The starting design was a 113-residue nanobody directed at a YopX domain-containing protein from Bacilli. It lay across the target's strands, touching them with all three complementarity-determining regions (CDRs) and part of its framework. No binding was measured for this account; every structure and outcome was predicted by computation.

Target sequence: MNDSIYRSEKIVKIRILKDVFWEDWGTLRKVFKKGHICKARETFLDGESIGVSAESQFYEGVSDGLSDDEYEIIEEVAE

Starting nanobody sequence: QVQLQESGGGLVQPGGSLRLSCAASGTPRGLYHAGWYRQAPGKERELVASIIKGDRIKYAESVEGRFTISRDNVKNTLYLQMNSLKPEDTAMYYCRDYLRDSWGQGTQVTVSS

Predicted structure:
Amino acid sequence: MNDSIYRSEKIVKIRILKDVFWEDWGTLRKVFKKGHICKARETFLDGESIGVSAESQFYEGVSDGLSDDEYEIIEEVAE
Amino acid sequence: QVQLQESGGGLVQPGGSLRLSCAASGTPRGLYHAGWYRQAPGKERELVASIIKGDRIKYAESVEGRFTISRDNVKNTLYLQMNSLKPEDTAMYYCRDYLRDSWGQGTQVTVSS
Repeated sequence: MNDSIYRSEKIVKIRILKDVFWEDWGTLRKVFKKGHICKARETFLDGESIGVSAESQFYEGVSDGLSDDEYEIIEEVAE
Repeated sequence: QVQLQESGGGLVQPGGSLRLSCAASGTPRGLYHAGWYRQAPGKERELVASIIKGDRIKYAESVEGRFTISRDNVKNTLYLQMNSLKPEDTAMYYCRDYLRDSWGQGTQVTVSS
């Protein structure tokens, strides 16, 4: 218990701040595009946010974590 | 999406060493927020070592000074170097990716004379 880490998460909306590319066997794919808003999973360890992961809106089955300079969390948009 | 595969376990005598590996696939990005856990029969899974934000390292008190966690960004692999092994280190060892909420399937470490 004293050496445990408690993981939790919540769903947030984020704005992508820069294009993000995957390189797959010589093919460069833009998996996240600057300016887009998408849902992401924000992960917390012992109450401290360590970042977000999101699914690409452009490539099915592609998801990954984003670096701190690649996104900003925005308030949920009512629909 | 990320898949984690542990390796390097085995049978070793007390005082021996093993190096565990956790290879990540399904992402070009590294294991920046990851850890090693272990579970012995009849016991709860416990944290052994973690690395957070690429450089914040913690060890369970029982392994500090004997175990070393590290990463290889080129190979996208997490390591656990285990030295001065004791019978109480016998357990199934698991790799965890905190951001992507993924676990490996485990590798058995058995320390016995």

Residues are numbered sequentially along each chain, without an antibody scheme, and belong to the nanobody unless assigned to the target. CDR1 met the target's Trp22, Ile50, Asp64 and Glu70, while CDR2 faced its Leu45 and Glu48. CDR3 ran from the target's Arg7 across Ile50, Gly51 and Val52 to Asp64. Each design was built on and compared with the template, the best sequence so far.

## Design 1: position 101

With asparagine in place of Asp101 in CDR3, the design matched the template in silico and was not kept. Aspartate had formed a salt bridge with the target's Arg7 but lay near its like-charged Glu9. The neutral amide retained only the packing on Arg7, so the lost attraction and relieved repulsion may have cancelled.

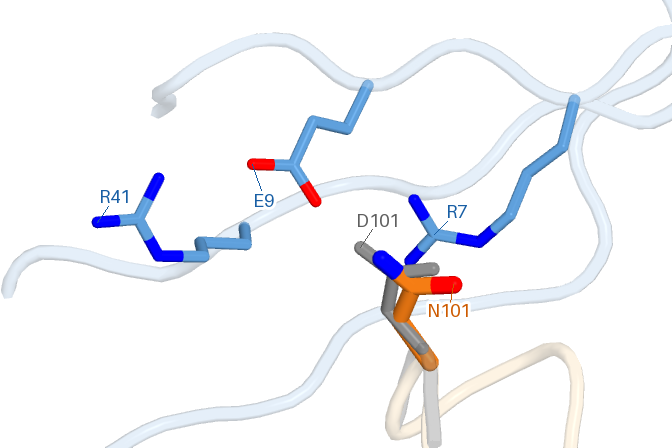
Asparagine (orange) in place of Asp101 (gray), with the target's Arg7, Glu9 and Arg41 (blue). In every panel, a dashed line is a polar contact in that particular model; the text follows the consensus of the predictions, so the two can differ.

## Design 2: positions 59 and 99

Threonine in place of Tyr59 in CDR2, with arginine in place of Leu99 in CDR3, underperformed in silico. Tyrosine had only grazed the target's Asp3, and threonine made no lasting contact. Arginine gained a salt bridge to the target's Asp64 but abandoned leucine's packing on Ile50, Gly51 and Val52, plausibly the costlier change.

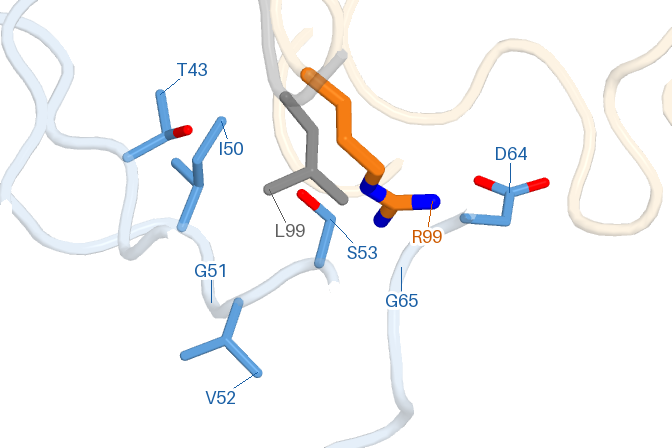
Arginine in place of Leu99, with the target's Ile50, Gly51, Val52 and Asp64.

## Design 3: positions 50 and 53

Glutamate in place of Ser50 and arginine in place of Lys53, both in CDR2, left performance in silico about level. Glutamate hydrogen-bonded to the target's Tyr6, and arginine exchanged lysine's salt bridge to the target's Glu48 for one to Asp68. Meanwhile, His33 lost its hydrogen bond to the backbone of the target's Ile50. Neither edit was retained.

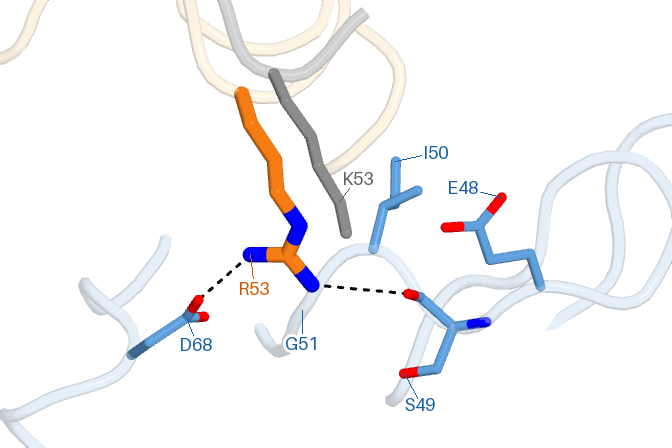
Arginine in place of Lys53, with the target's Glu48, Ser49, Ile50 and Asp68.

## Design 4: positions 29 and 99

This design carried lysine in place of Arg29 in CDR1 and tyrosine in place of Leu99, and it underperformed severely in silico. Arginine had engaged the target's Asp64, Gly65 and Glu70. The variant could not be placed reliably on the target, leaving no new contacts to explain the result.

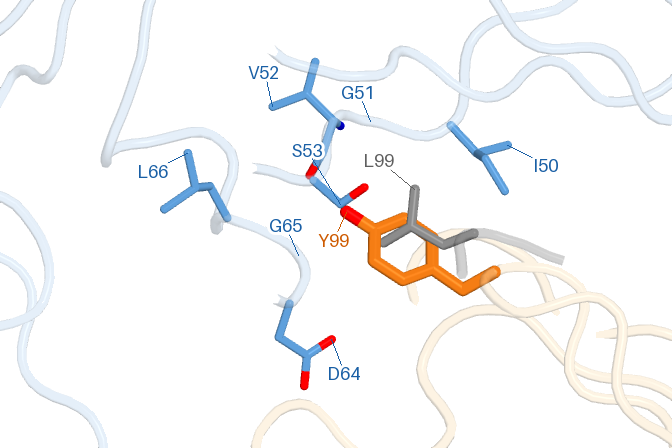
Tyrosine in place of Leu99, with the target's Ile50, Val52, Ser53 and Gly65.

## Design 5: positions 28 and 33

Asparagine in place of Pro28 and leucine in place of His33, both in CDR1, underperformed by a wide margin in silico. Asparagine preserved proline's packing on the target's Trp22 and added a backbone hydrogen bond to Asp64. Leucine still touched the target's Ile50 but could not hydrogen-bond to its backbone. Design 3 had shed that bond without net harm, so its loss seemed an incomplete explanation.

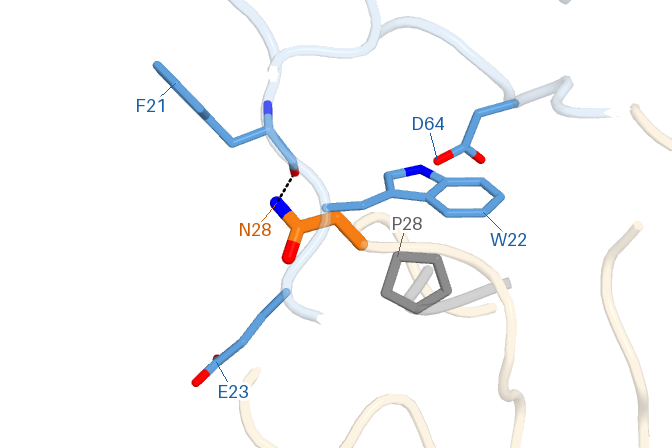
Asparagine in place of Pro28, with the target's Trp22, Glu23 and Asp64.

## Design 6: positions 28 and 33

Given valine in place of Pro28 and isoleucine in place of His33, the nanobody greatly underperformed in silico. No dependable binding geometry emerged. The two β-branched residues may have strained CDR1 or disturbed its fit against the target's Trp22 and Ile50, but their effects could not be separated.

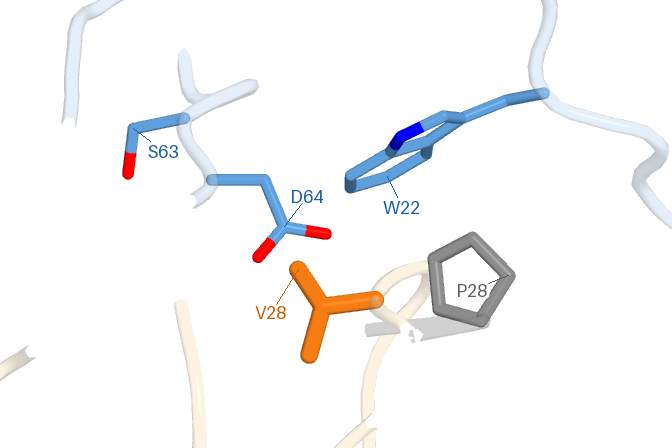
Valine in place of Pro28, laid onto the earlier design's pose beside the target's Trp22, Ser63 and Asp64.

## Design 7: positions 28 and 29

Leucine in place of Pro28, with asparagine in place of Arg29, performed on a par with the template in silico and was set aside. Leucine packed on the target's Trp22 and bonded through its backbone to Asp64. Asparagine kept the hydrogen bond to the target's Gly65 backbone but gave up the Glu70 salt bridge. Proline was thus replaceable, which cast suspicion on the His33 edits in designs 5 and 6.

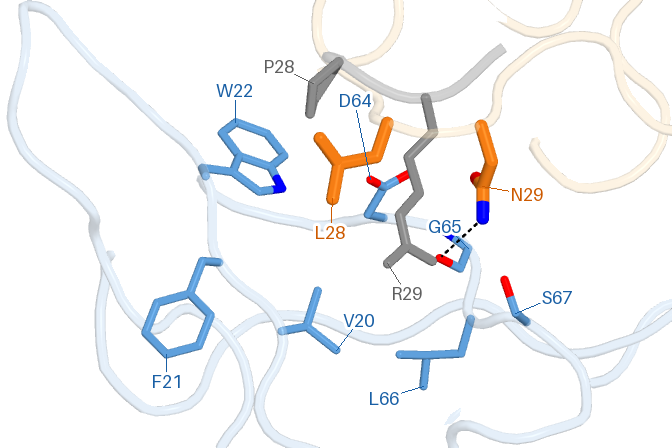
Leucine in place of Pro28 and asparagine in place of Arg29, with the target's Trp22, Asp64 and Gly65.

## Design 8: position 99

Aspartate in place of Leu99 underperformed in silico. The nanobody shifted, and the side chain left the target's Ile50, Gly51 and Val52 to touch only Ser53. A short, charged group probably suited this largely nonpolar patch poorly, since burying a carboxylate strips away its favorable contacts with water.

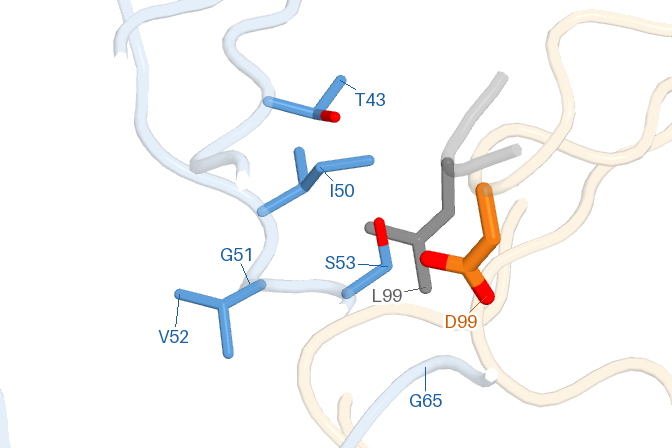
Aspartate in place of Leu99, with the target's Ile50, Gly51, Val52 and Ser53.

## Design 9: positions 28 and 30

Tyrosine in place of Pro28, with proline in place of Gly30, outperformed the template in silico, and both edits were carried forward. Tyrosine kept the packing on the target's Trp22 and added hydrogen bonds to Glu23, Asp24 and Asp64, a fitting role for a ring with a polar tip. Position 30 made no stable contact before or after, although proline may have stiffened the loop. Either edit could have contributed.

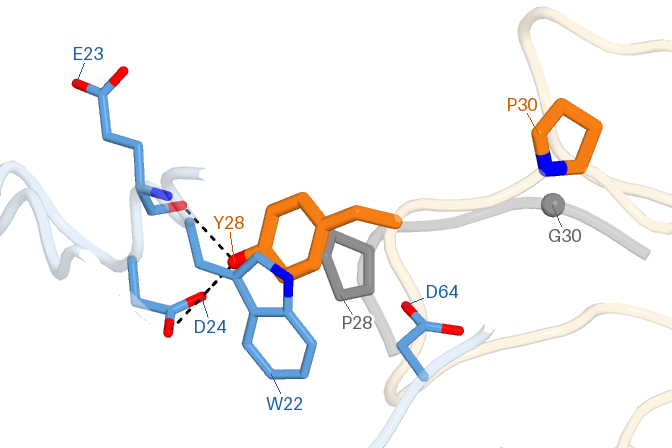
Tyrosine in place of Pro28 and proline in place of Gly30, with the target's Trp22, Glu23, Asp24 and Asp64.

## Design 10: position 99

Tyrosine in place of Leu99, now as a lone edit, underperformed in silico. The ring extended leucine's packing to the target's Thr43, Ser53 and Gly65, and its hydroxyl bonded to the Val52 and Ser53 backbone. Thr27 and Tyr28 lost hydrogen bonds to the target's Asp64 and Asp24, respectively. The richer contacts at position 99 did not account for the decline.

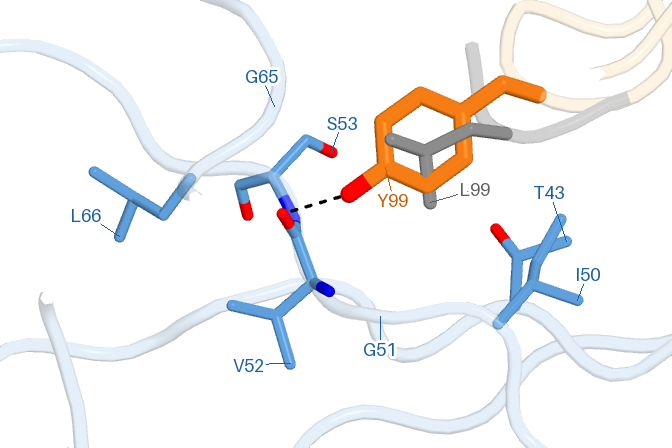
Tyrosine in place of Leu99, with the target's Thr43, Val52, Ser53 and Gly65.

## Design 11: position 99

Phenylalanine in place of Leu99 outperformed the template in silico and was adopted. Like tyrosine, it covered the target's Thr43, Ile50, Gly51, Val52, Ser53 and Gly65, and the same CDR1 hydrogen bonds disappeared. The two designs differed only by a hydroxyl, suggesting that the patch rewarded a broad nonpolar ring but penalized the burial or extra length of a polar tip.

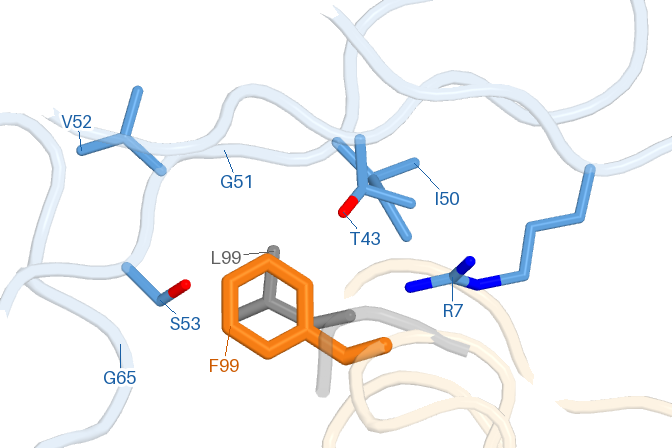
Phenylalanine in place of Leu99, with the target's Thr43, Ile50, Val52, Ser53 and Gly65.

## Design 12: positions 54 and 101

Tyrosine in place of Gly54 in CDR2 and asparagine in place of Asp101 made no appreciable difference in silico, so the template stood. Neither residue at position 54 engaged the target consistently. Asparagine again kept the packing on the target's Arg7 without the salt bridge, which appeared dispensable.

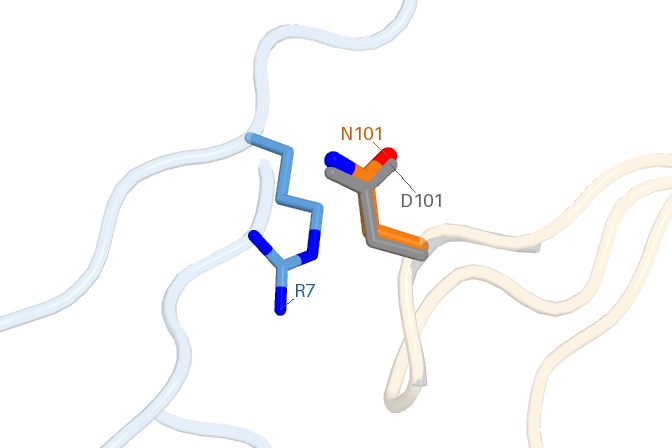
Asparagine in place of Asp101, beside the target's Arg7.

## Design 13: positions 32 and 101

With lysine in place of Tyr32 in CDR1 and asparagine in place of Asp101, the design outperformed the template in silico and replaced it. Position 32 had no persistent target contact in either form, and asparagine packed on the target's Arg7 as before. Framework Tyr37 newly touched the target's Met1 and hydrogen-bonded to Asp3. Asparagine's earlier neutrality hinted at an indirect effect of lysine, perhaps added positive charge facing an acidic target, but lysine was never tried alone.

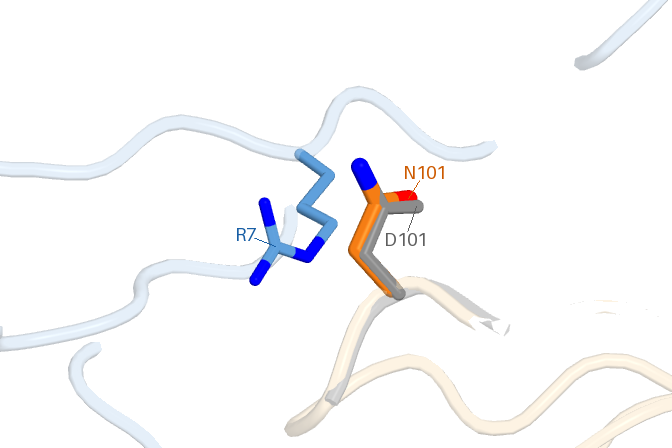
Asparagine in place of Asp101, with the target's Arg7.

## Design 14: positions 29 and 52

Glycine in place of Arg29, with tryptophan in place of Ile52 in CDR2, underperformed in silico. Glycine kept only a backbone hydrogen bond to the target's Asp64. Tryptophan spread from the target's Leu45 onto Ile5 and Asp46, while framework Arg45 and Leu47 lost backbone bonds to the target's Asn2. A looser CDR1 or a crowded CDR2 could each have been responsible.

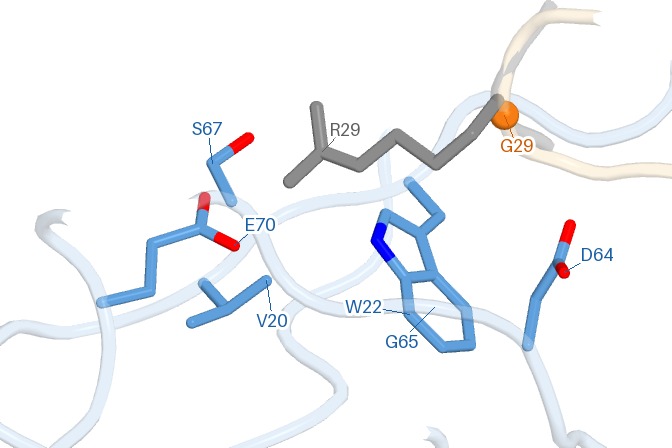
Glycine in place of Arg29, with the target's Asp64, Gly65 and Glu70.

## Design 15: position 96

Tryptophan in place of Arg96 in CDR3 underperformed drastically in silico, yielding no trustworthy pose. Although close to the target's like-charged Arg7, arginine had formed a salt bridge with its Asp3. The rigid indole removed that pairing and may have been too bulky for the base of the loop.

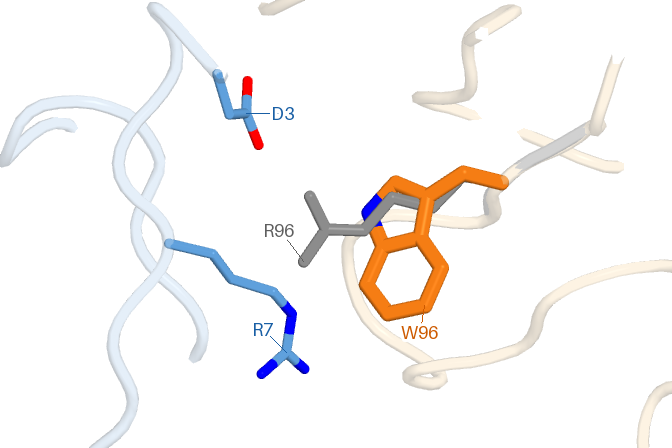
Tryptophan in place of Arg96, laid onto the earlier design's pose near the target's Asp3 and Arg7.

## Design 16: positions 56 and 99

Combining lysine in place of Arg56 in CDR2 with tryptophan in place of Phe99 gave a design that underperformed sharply in silico. Lysine preserved the salt bridge to the target's Glu48. Tryptophan retained only the target's Val52 and Gly65 from phenylalanine's packing, and Tyr37 left the target's N-terminus. An oversized ring was the likelier cause, though it was not isolated.

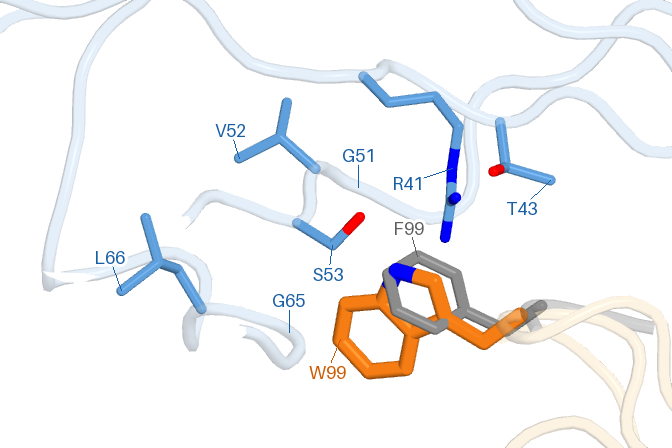
Tryptophan in place of Phe99, with the target's Thr43, Gly51, Val52 and Gly65.

## Design 17: position 100

Lysine in place of Arg100 in CDR3 heavily underperformed in silico. The salt bridge to the target's Asp64 vanished, lysine merely brushed Trp22 and Ser63, and framework contacts with the target's Met1 and Asn2 were lost. Since charge was conserved, the site seemed to require arginine's reach and flat guanidinium group.

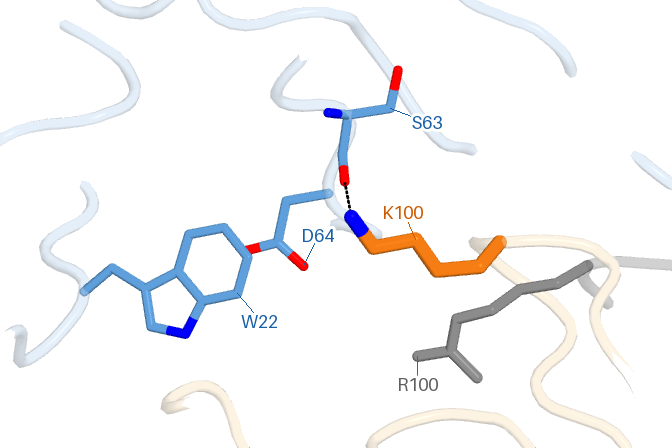
Lysine in place of Arg100, with the target's Trp22, Ser63 and Asp64.

## Design 18: positions 99 and 101

Leucine in place of Phe99 and lysine in place of Asn101 underperformed markedly in silico, and the predicted placement was unreliable. Leucine gave up the broad ring but had supported a defined pose in earlier templates. A positive charge beside the target's Arg7 therefore plausibly added to the damage.

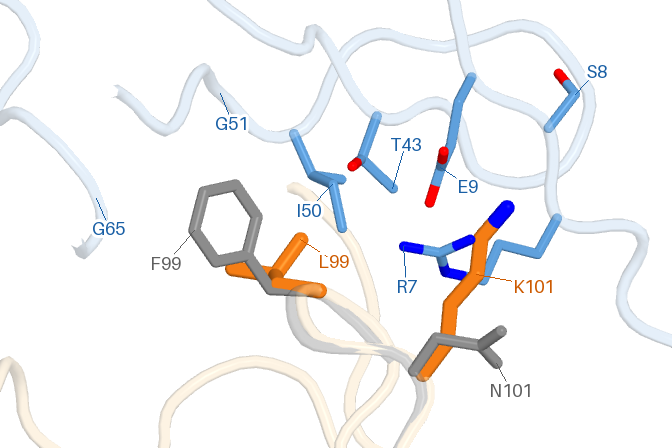
Leucine in place of Phe99 and lysine in place of Asn101, laid onto the earlier design's pose with the target's Arg7, Thr43 and Ile50.

## Design 19: positions 50 and 98

With alanine in place of Ser50 and isoleucine in place of Tyr98 in CDR3, the nanobody underperformed severely in silico. Serine had scarcely contacted the target, whereas tyrosine had packed on its Ile5 and Leu45 and made a backbone hydrogen bond to Arg7. Isoleucine only skimmed the target's Arg7, and the pose moved, pulling Tyr28 off the target's Trp22. Losing the aromatic anchor was the more probable cause.

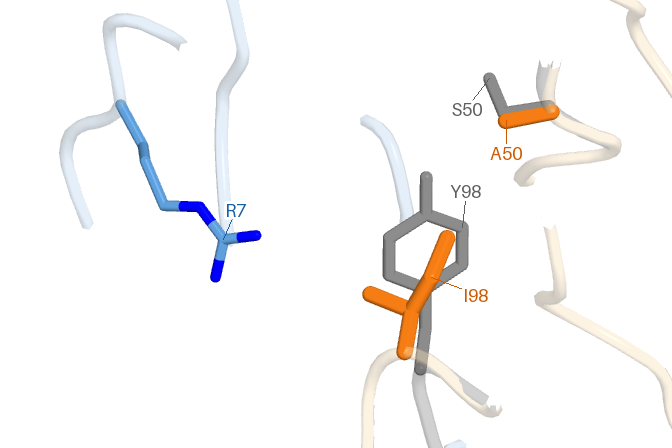
Isoleucine in place of Tyr98 and alanine in place of Ser50, with the old binder laid onto the new pose beside the target's Arg7.

## The final design and the target's preferences

Design 13 was the best overall, carrying Tyr28, Pro30, Lys32, Phe99 and Asn101. It far outperformed the starting nanobody in silico, with a confidently predicted interface.

Final nanobody sequence: QVQLQESGGGLVQPGGSLRLSCAASGTYRPLKHAGWYRQAPGKERELVASIIKGDRIKYAESVEGRFTISRDNVKNTLYLQMNSLKPEDTAMYYCRDYFRNSWGQGTQVTVSS

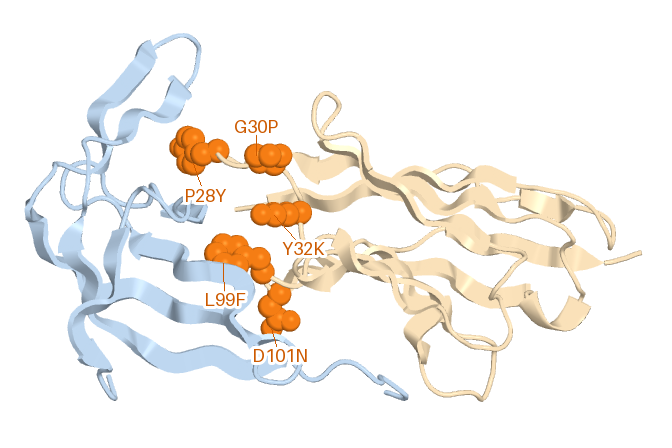
The final complex, with the target in pale blue, the nanobody in pale orange and side chains differing from the start as orange spheres.

The predictions favored an interface centered on CDR3. Phenylalanine at 99 best covered the target's patch around Ile50 and Val52, and arginine at 96 and 100 paired with the target's Asp3 and Asp64. Tyr98 appeared to anchor the loop on the target's Ile5 and Leu45, while position 101 accepted aspartate or asparagine. In CDR1, the favored arrangement set Tyr28 against the target's Trp22 and Asp24, accompanied by Pro30 and Lys32, and kept His33 on the target's Ile50.

The predictions disfavored a charge or hydroxyl at 99, tryptophan at 96 and lysine at 100. On the weaker evidence of paired edits, they also argued against tryptophan at 99, lysine at 101, aliphatic residues at 33 or 98, and glycine at 29 combined with tryptophan at 52.